The binder covered a broad patch of beta strands, and the loops beside them, on a bacterial cupin type-2 domain-containing protein. Much of this surface was hydrophobic, with threonine and serine among the nonpolar side chains and charged residues around the edges. The binder was a 75-residue miniprotein with three helices.

Target sequence: MIQSCLRAAAFAALLTNAAAHEMKGGAAAGTSGDATAALVFDHALPNVPGKSLRAVLVTYGPGGASPAHTHARSAFITATVLEGAIRSRVNDGPERVYRAGESFTEMPGDRHPVSANASATEPARLLAVFVLDSDETSLTTPIR

Starting binder sequence: GDGDDDDEIAQELISELPEVMKELIKERDPSESPEEIMIEVLEKLLEKLEEGSPAHDAVQAALDKFKAAKAKNSS

This is the structural model for those sequences.
């Protein structure tokens, strides 16, 4: 059970689809527009009370995208492409394509209006590493 | 708040990750599990961070805790 994702109530629509995909055993062919997120690391920093390090593996099927969102208010984030190519814009900055090994960073309060697979034919994977307040259970919040 | 030093630690950790990940992806084994990836991330961070610094100690503590949890959950 990916409990941390379920506690992010603002992600409810994606969680229902993500749960269905997980139960099918990872046939990641998916439909266009698919995006799934899995919490793969979540531990408090014992010597930094009240802070946790968390990591989320985001998988995009071909043509997949995340909705525009913000992150937990306290979160410092570096997102790195593991495979494929991700199109991303942070705040009002430039939209860029990031490839495997390339990263972008988000600071507390940043908006993430564009995060999408840059390929219509190949999947992409992104590892987002967060350092944030331990009591924040919602990692992302959709924006209109 | 009381987290000014903690925010500096968080920013330092996050600022080191782009180079760590760039190096890791060049050598990575595509069969690695997410847990193995995170261990490698944390170990490479320790190499970049000044030993004895608050950021180094935070990463060491997280790595120790993660390895302990993984040992309990090994399949």
């Amino acid at each position: 059970m990916i409990q941390s994702c379920l506690r992010a109530a603002a992600f409810a629509a994606l969680l229902t689809n993500a749960a269905a995909h997980e139960m099918k055993g990872g046939a990641a062919a998916g439909t266009s527009g698919d995006a799934t997120a899995a919490l793969v690391f979540d531990h408090a920093l014992p010597n930094v009370p009240g802070k946790s390090l968390r990591a989320v593996l985001v998988t995009y099927g071909p043509g997949g995208a995340s909705p525009a969102h913000t992150h937990a208010r306290s979160a410092f984030i570096t997102a790195t492409v593991l495979e494929g190519a991700i199109r991303s814009r942070v705040n009002d900055g430039p939209e860029r394509v990031y490839r495997a090994g390339e990263s972008f960073t988000e600071m507390p309060g940043d908006r993430h209006p564009v995060s999408a697979n840059a390929s219509a034919t190949e999947p992409a994977r992104l590892l987002a590493v967060f350092v944030l307040d331990s009591d924040e259970t919602s990692l992302t919040t959709p924006i209109r | 708040g009381d987290g000014d030093d903690d925010d500096e630690i968080a920013q330092e950790l996050i600022s080191e990750l782009p180079e760590v990940m760039k190096e890791l992806i060049k050598e990575r084994d595509p069969s690695e599990s997410p847990e193995e990836i995170m261990i490698e991330v944390l170990e490479k961070l320790l190499e970049k961070l000044e030993e004895g610094s608050p950021a180094h100690d935070a990463v060491q503590a997280a790595l120790d805790k993660f390895k302990a949890a993984k040992a309990k959950n090994s399949s």

In the starting design, the binder's first helix ran from target V48 and K51 across F76, V131 and T78 to A100 and G101. The second helix lay over target V40, F41 and A55, and the third met target H43, L45 and P46. All structures and outcomes described here were predicted by a computer model, and none was measured.

## Variant 1: A62T

A62T, in the third helix, was expected to hurt binding. The binder's alanine had only grazed target F41 and L45, whereas threonine packed against F41 and H43. Threonine adds a methyl and a hydroxyl group, so it can fill more space, but the closer contact brought no predicted benefit here. The contacts did not explain the decline, and the starting design was kept.

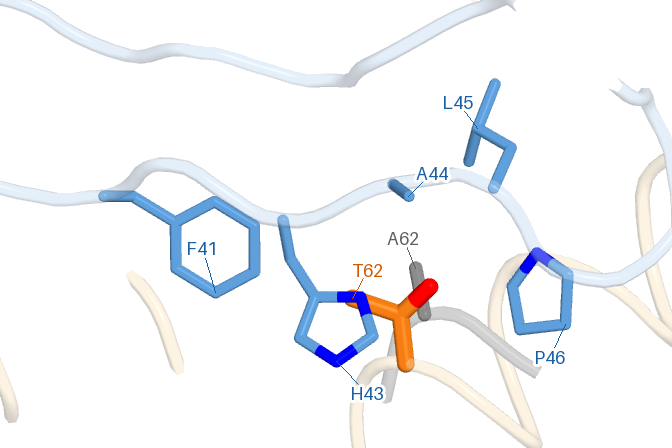
A62T beside target F41, H43 and L45, with the old side chain in gray, the new one in orange and the target's residues in blue. Only one of the repeated predictions is pictured each time, with dashes for its possible hydrogen bonds; some don't hold up in repeat predictions, and the text doesn't count them.

## Variant 2: P18Y + R28Y

With P18Y + R28Y, predicted affinity decreased sharply. Binder P18 had rested on target T78 and S103, while R28, in a binder loop, had been close to the like charge of target R125. The model could not place the variant reliably, so its new contacts were unknown. A tyrosine may have been too large for the proline's seat, but either edit could have been responsible, and both were dropped.

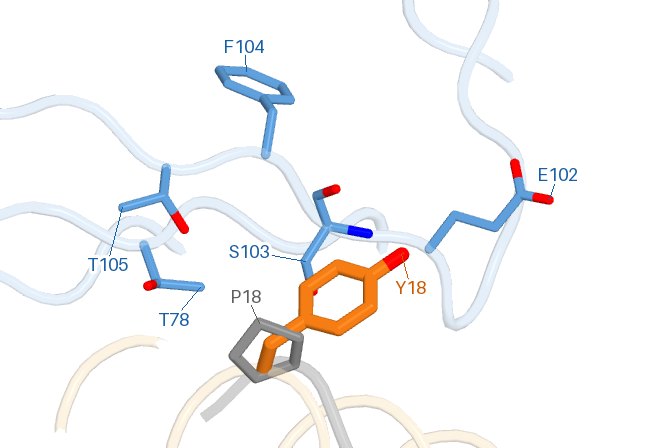
P18Y near target T78, S103 and T105, with the variant laid onto the earlier design's pose.

## Variant 3: K22Q

K22Q made the binder much less likely to bind, by the model. The lysine, in the first helix, had merely brushed target G101, yet the glutamine variant had no dependable docked position. So faint a contact could not account for the result. The positive charge may have mattered within the binder itself, and K22 stayed.

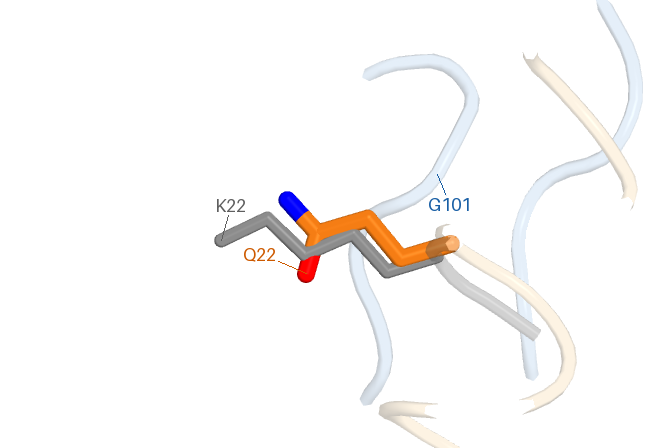
K22Q next to target G101.

## Variant 4: A10W + I14V + A61L

The combination A10W + I14V + A61L was predicted to be severely damaging. Binder A10 had sat against target F76 and V131, and A61 against P46. Binder I14 had packed on target F76, I77, T78 and V131 and made a backbone hydrogen bond to T78. No convincing complex emerged after the edits. Enlarging both alanines while shortening a central isoleucine could have spoiled the fit in several places, and none of the edits was kept.

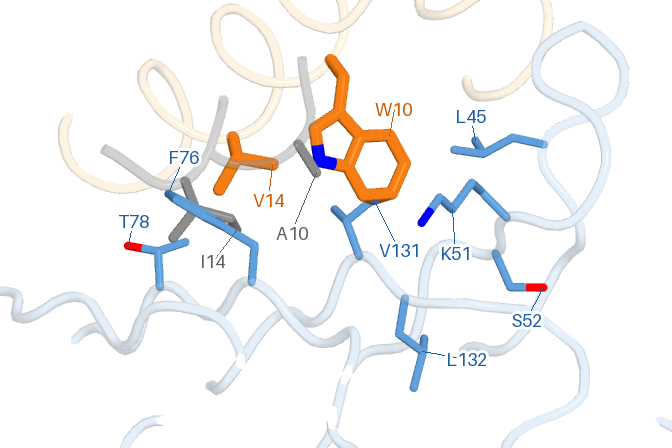
I14V and A10W among target K51, F76, T78 and V131.

## Variant 5: L17Q + L42Y

The modelled interface deteriorated greatly with L17Q + L42Y. Binder L17 had lain on target T78 and V129, and binder L42 on F41. The variant's placement was too uncertain to read contacts from. Both edits put polar groups where leucine had offered only hydrocarbon, which can be costly if those groups are buried without hydrogen-bond partners. The leucines were retained.

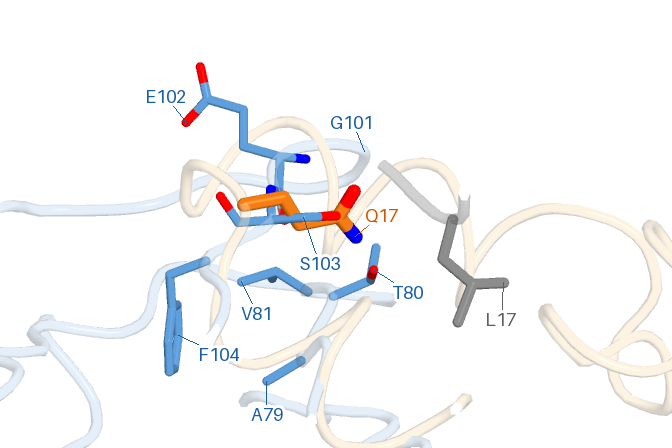
L17Q near target T80, V81 and S103, with the variant superposed on the earlier design's pose.

## Variant 6: I9D + L17I + L42F

I9D + L17I + L42F was expected to hurt binding badly. Binder I9 had packed on target V48, and aspartate put a charge at that nonpolar contact. The other edits kept positions 17 and 42 hydrophobic but changed their shapes over target T78, V129 and F41. With no trustworthy pose and no separate test of each edit, the cause remained open. The starting design stood.

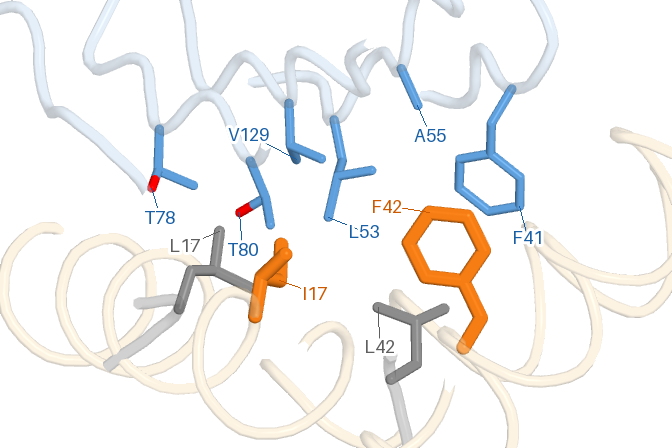
L17I and L42F with target F41, L53, T78 and V129.

## Variant 7: A62W

Predicted affinity fell steeply with A62W. The binder's alanine had been just within reach of target F41 and L45, and the model found no reliable arrangement with tryptophan in its place. Light contact need not mean much free room, and the large indole ring probably exceeded the space available. The edit was discarded.

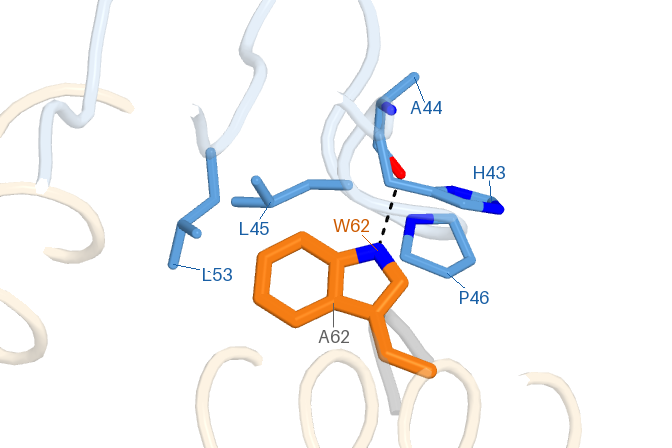
A62W beside target H43, L45, P46 and L53.

## Variant 8: Q11T

Q11T was predicted to be highly damaging. Binder Q11 had leaned on target F76, and the threonine variant could not be docked with any certainty. Glutamine can lay its long side chain against an aromatic ring, whereas threonine is shorter, branches near the backbone and is less at home in a helix. Lost reach or a less stable helix could explain the result, and glutamine remained.

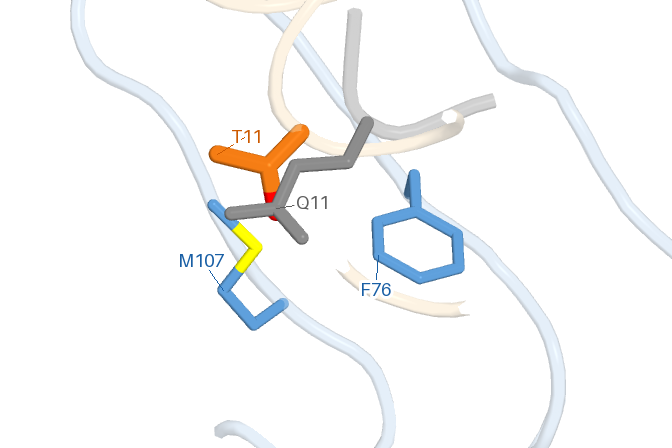
Q11T near target F76 and M107, with the variant placed on the earlier design's pose.

## Variant 9: A10Y + R28E

With A10Y + R28E, the design was far less likely to bind, by the model. Glutamate at binder position 28 might in principle have turned repulsion from target R125 into attraction, but no credible pose was available to show it. Tyrosine at position 10 may have crowded target F76 and V131, as tryptophan may have done earlier. The two effects could not be separated, and neither edit went forward.

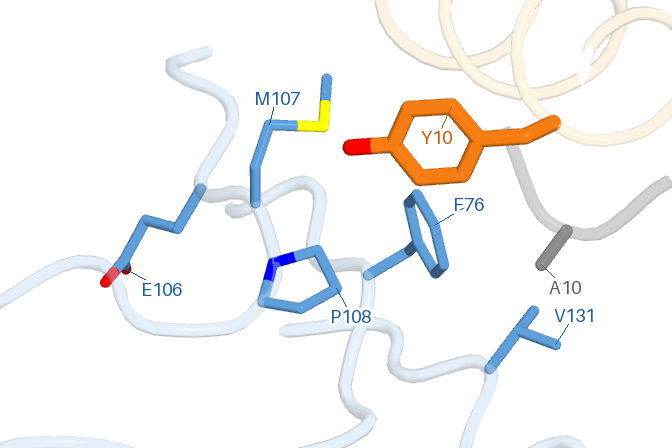
A10Y near target F76, M107 and V131, with the variant overlaid on the earlier design's pose.

## Variant 10: K65E

The modelled interface improved with K65E. In the binder's third helix, lysine had lightly touched target H43 and P46, and glutamate did the same while also brushing A44. Elsewhere, binder R28 gained a salt bridge to target E83. A carboxylate may be a better neighbor for histidine than a positive amine, although the local contacts changed too little to establish this. The variant became the best design so far.

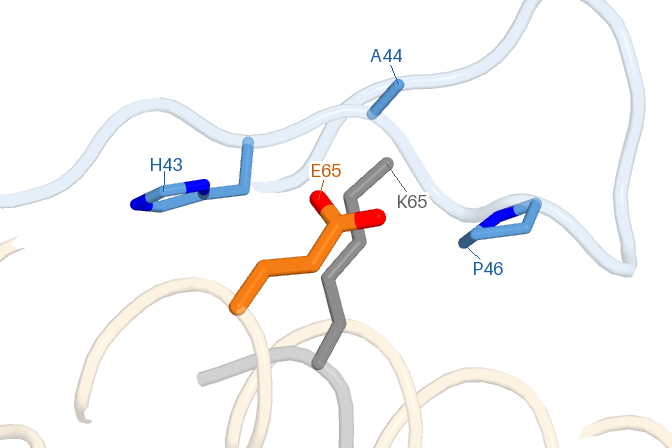
K65E beside target H43, A44 and P46.

## Variant 11: E35Q

E35Q was predicted to be tolerated, with about the same result as the best design so far. Binder E35, in the second helix, had hardly touched target V40, while glutamine formed a hydrogen bond to its backbone. An exposed hydrogen bond often just replaces one to water, which may be why it added no clear benefit. The edit was not carried forward.

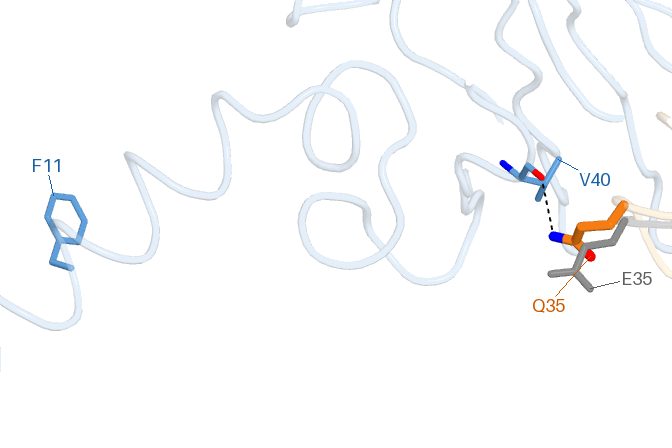
E35Q near target F11 and V40.

## Variant 12: L17F + P54I + A58N

Predicted affinity decreased with L17F + P54I + A58N. Binder F17 still packed on target T78 and V129, and I54 grazed N47 and V48, where proline had made no steady contact. Binder N58 kept the alanine's contact with target L45, added packing on N47, and hydrogen-bonded to the backbone of N47 and V48.

Farther away, binder I14 gained target F130, but D6 lost its packing on target K51 and the bridge from binder R28 to target E83 disappeared. The local gains may have come with a less favorable seating of the whole binder. All three edits were set aside.

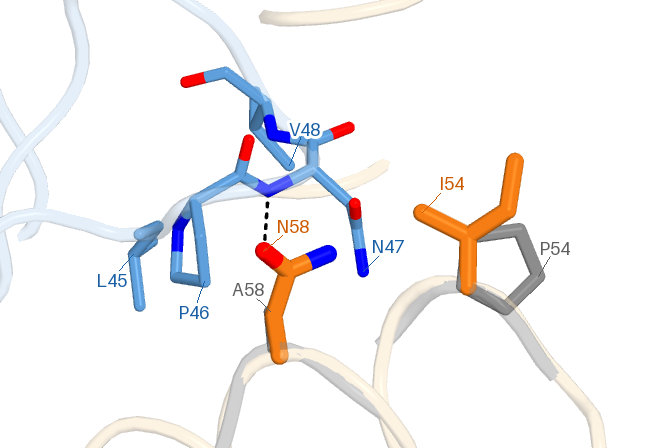
A58N and P54I along target L45, P46, N47 and V48.

## Variant 13: P34D

P34D left predicted affinity essentially unchanged. Like the proline, the binder's new aspartate packed on target V40 and L57, and it also formed a salt bridge with R125. Binder M38 picked up contacts with target V40 and L127. The cost of stripping water from a charge beside nonpolar residues may have offset these gains, and the best design so far kept its proline.

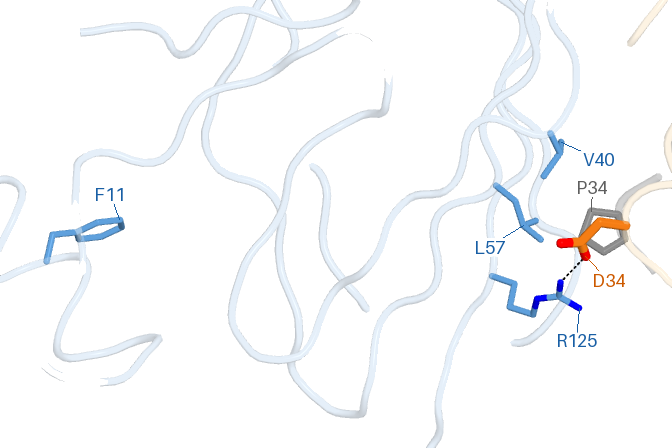
P34D with target V40, L57 and R125.

## Variant 14: I14V + P18K + A61S

I14V + P18K + A61S was expected to hurt binding. Binder V14 kept the isoleucine's packing partners but lost the backbone hydrogen bond to target T78. K18 touched target S103 but no longer T78, and S61 had only slight contact with target P46.

Binder L13 also came off target V131, and L17 came off T78 and V129. New contacts from binder M21, I37 and A62 to target L127, L82 and H43, respectively, did not make up the difference. The pattern suggested that the middle of the first helix had loosened from the strands, and the edits were dropped.

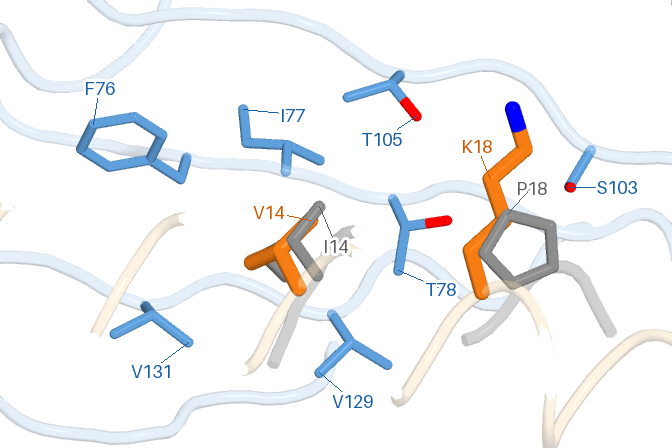
I14V and P18K over target F76, T78, S103 and V131.

## Variant 15: D6P + A62T

D6P + A62T was predicted to be advantageous. Binder P6 packed on target V48 and K51, as aspartate had, while T62 traded the alanine's faint contacts with target A44 and L45 for packing on H43. The gain came even though binder L42 lost target F41, A58 lost target L45, R28 lost its bridge to target E83, and D7 moved near the like charge of target D133.

Proline can suit the start of a helix and offers a nonpolar ring to V48. Since A62T alone had lowered predicted affinity in the starting design, it was tempting to credit D6P, but K65E was now present too and could have changed the threonine's effect. Both edits entered the best design so far.

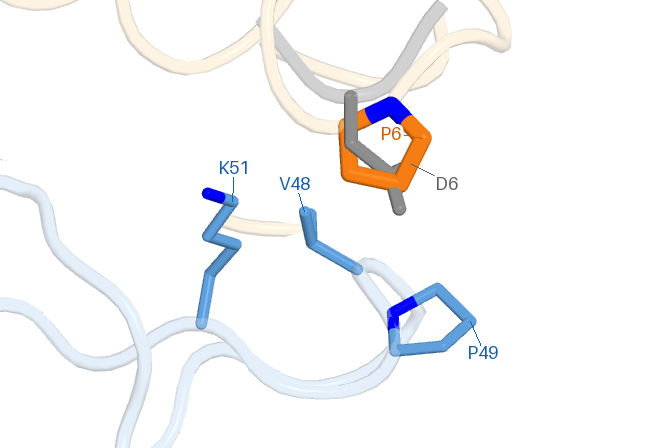
D6P beside target V48, P49 and K51.

## Variant 16: L13I + I25V + F66L

Predicted affinity increased with L13I + I25V + F66L. Binder L13 had packed on target V131, whereas isoleucine only skimmed V131 and L45. V25 kept target A100 and G101 but gave up L82, and L66 packed on target F41 and H43, where phenylalanine had by then been packing on F41 alone.

Binder I14 also gained target F130, and E65 formed a hydrogen bond to target H43. Slightly smaller or reshaped hydrophobic side chains may have let the helices settle more comfortably, though no single edit could be credited. All three were carried forward.

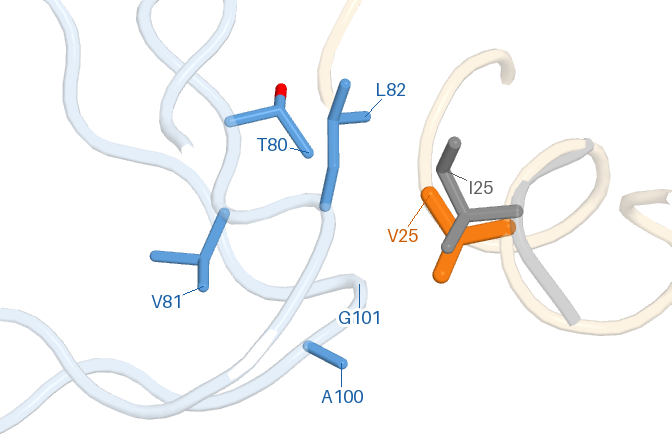
I25V near target L82, A100 and G101, with the old binder laid onto the new pose.

## Variant 17: A10L + Q11K

The modelled interface deteriorated with A10L + Q11K. Binder L10 added target K51 to the alanine's contacts with F76 and V131, while K11 kept target F76 but lost the glutamine's contact with M107. Binder D7 moved away from the like charge of target D133 but also left F76, and I14 lost its backbone hydrogen bond to target T78. The larger leucine may have propped the helix away from the strands, although the lysine could also have contributed. Neither edit was kept.

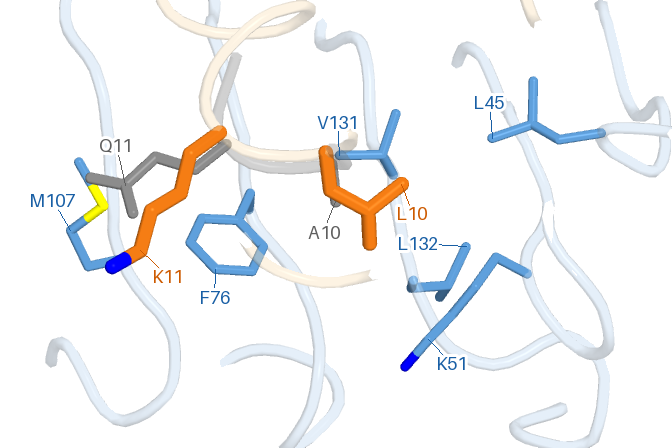
A10L and Q11K among target K51, F76, M107 and V131.

## The resulting design

The best design overall was variant 16, which carried D6P + L13I + I25V + A62T + K65E + F66L. It had a confidently modelled interface and was predicted to bind far better than the starting design.

Final binder sequence: GDGDDPDEIAQEIISELPEVMKELVKERDPSESPEEIMIEVLEKLLEKLEEGSPAHDAVQATLDELKAAKAKNSS

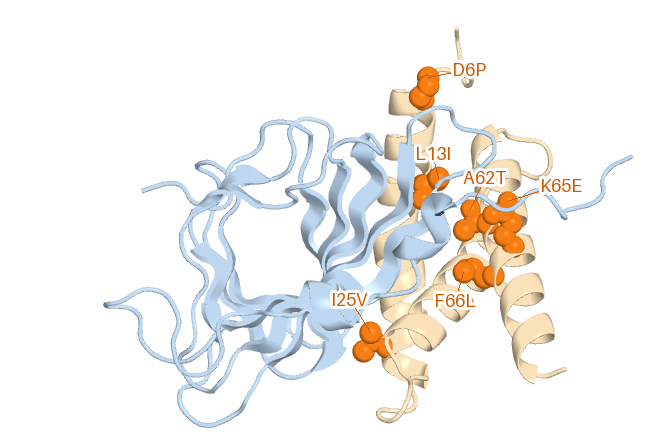
The whole final complex, with the target in pale blue, the binder in pale orange and the side chains that differ from the start as orange spheres.

## What this target wanted from a binder

The predictions favored a first helix lying close against target F76, T78, V129 and V131. This meant a small alanine at binder position 10, glutamine at 11, isoleucine at 14 with its backbone hydrogen bond to T78, leucine at 17 and compact proline at 18. Nonpolar P6 and I9 covered target V48, while M21 and V25 extended the contact to target T80, A100 and G101. The second helix supplied flexible hydrophobic side chains, with M38 on target F41, L53, A55 and V129, and L42 on L53.

Around target F41, H43 and P46, the predictions favored A61, T62, E65 and L66 together, with the acidic residue at 65 the only gain traced to a single edit. At the edges, binder D7 paired with target K51 and R28 with E83, although the latter bridge came and went between designs.

The clearest changes to avoid, by the model, were tryptophan at 62, threonine at 11 and glutamine in place of K22. Larger residues at 10, aromatics at 42, valine at 14 and replacements at 17, 18 or 28 also accompanied predicted losses, but only in combinations. New hydrogen bonds and salt bridges did not reliably raise predicted affinity, and the predictions favored modest changes that preserved the close fit of the first helix.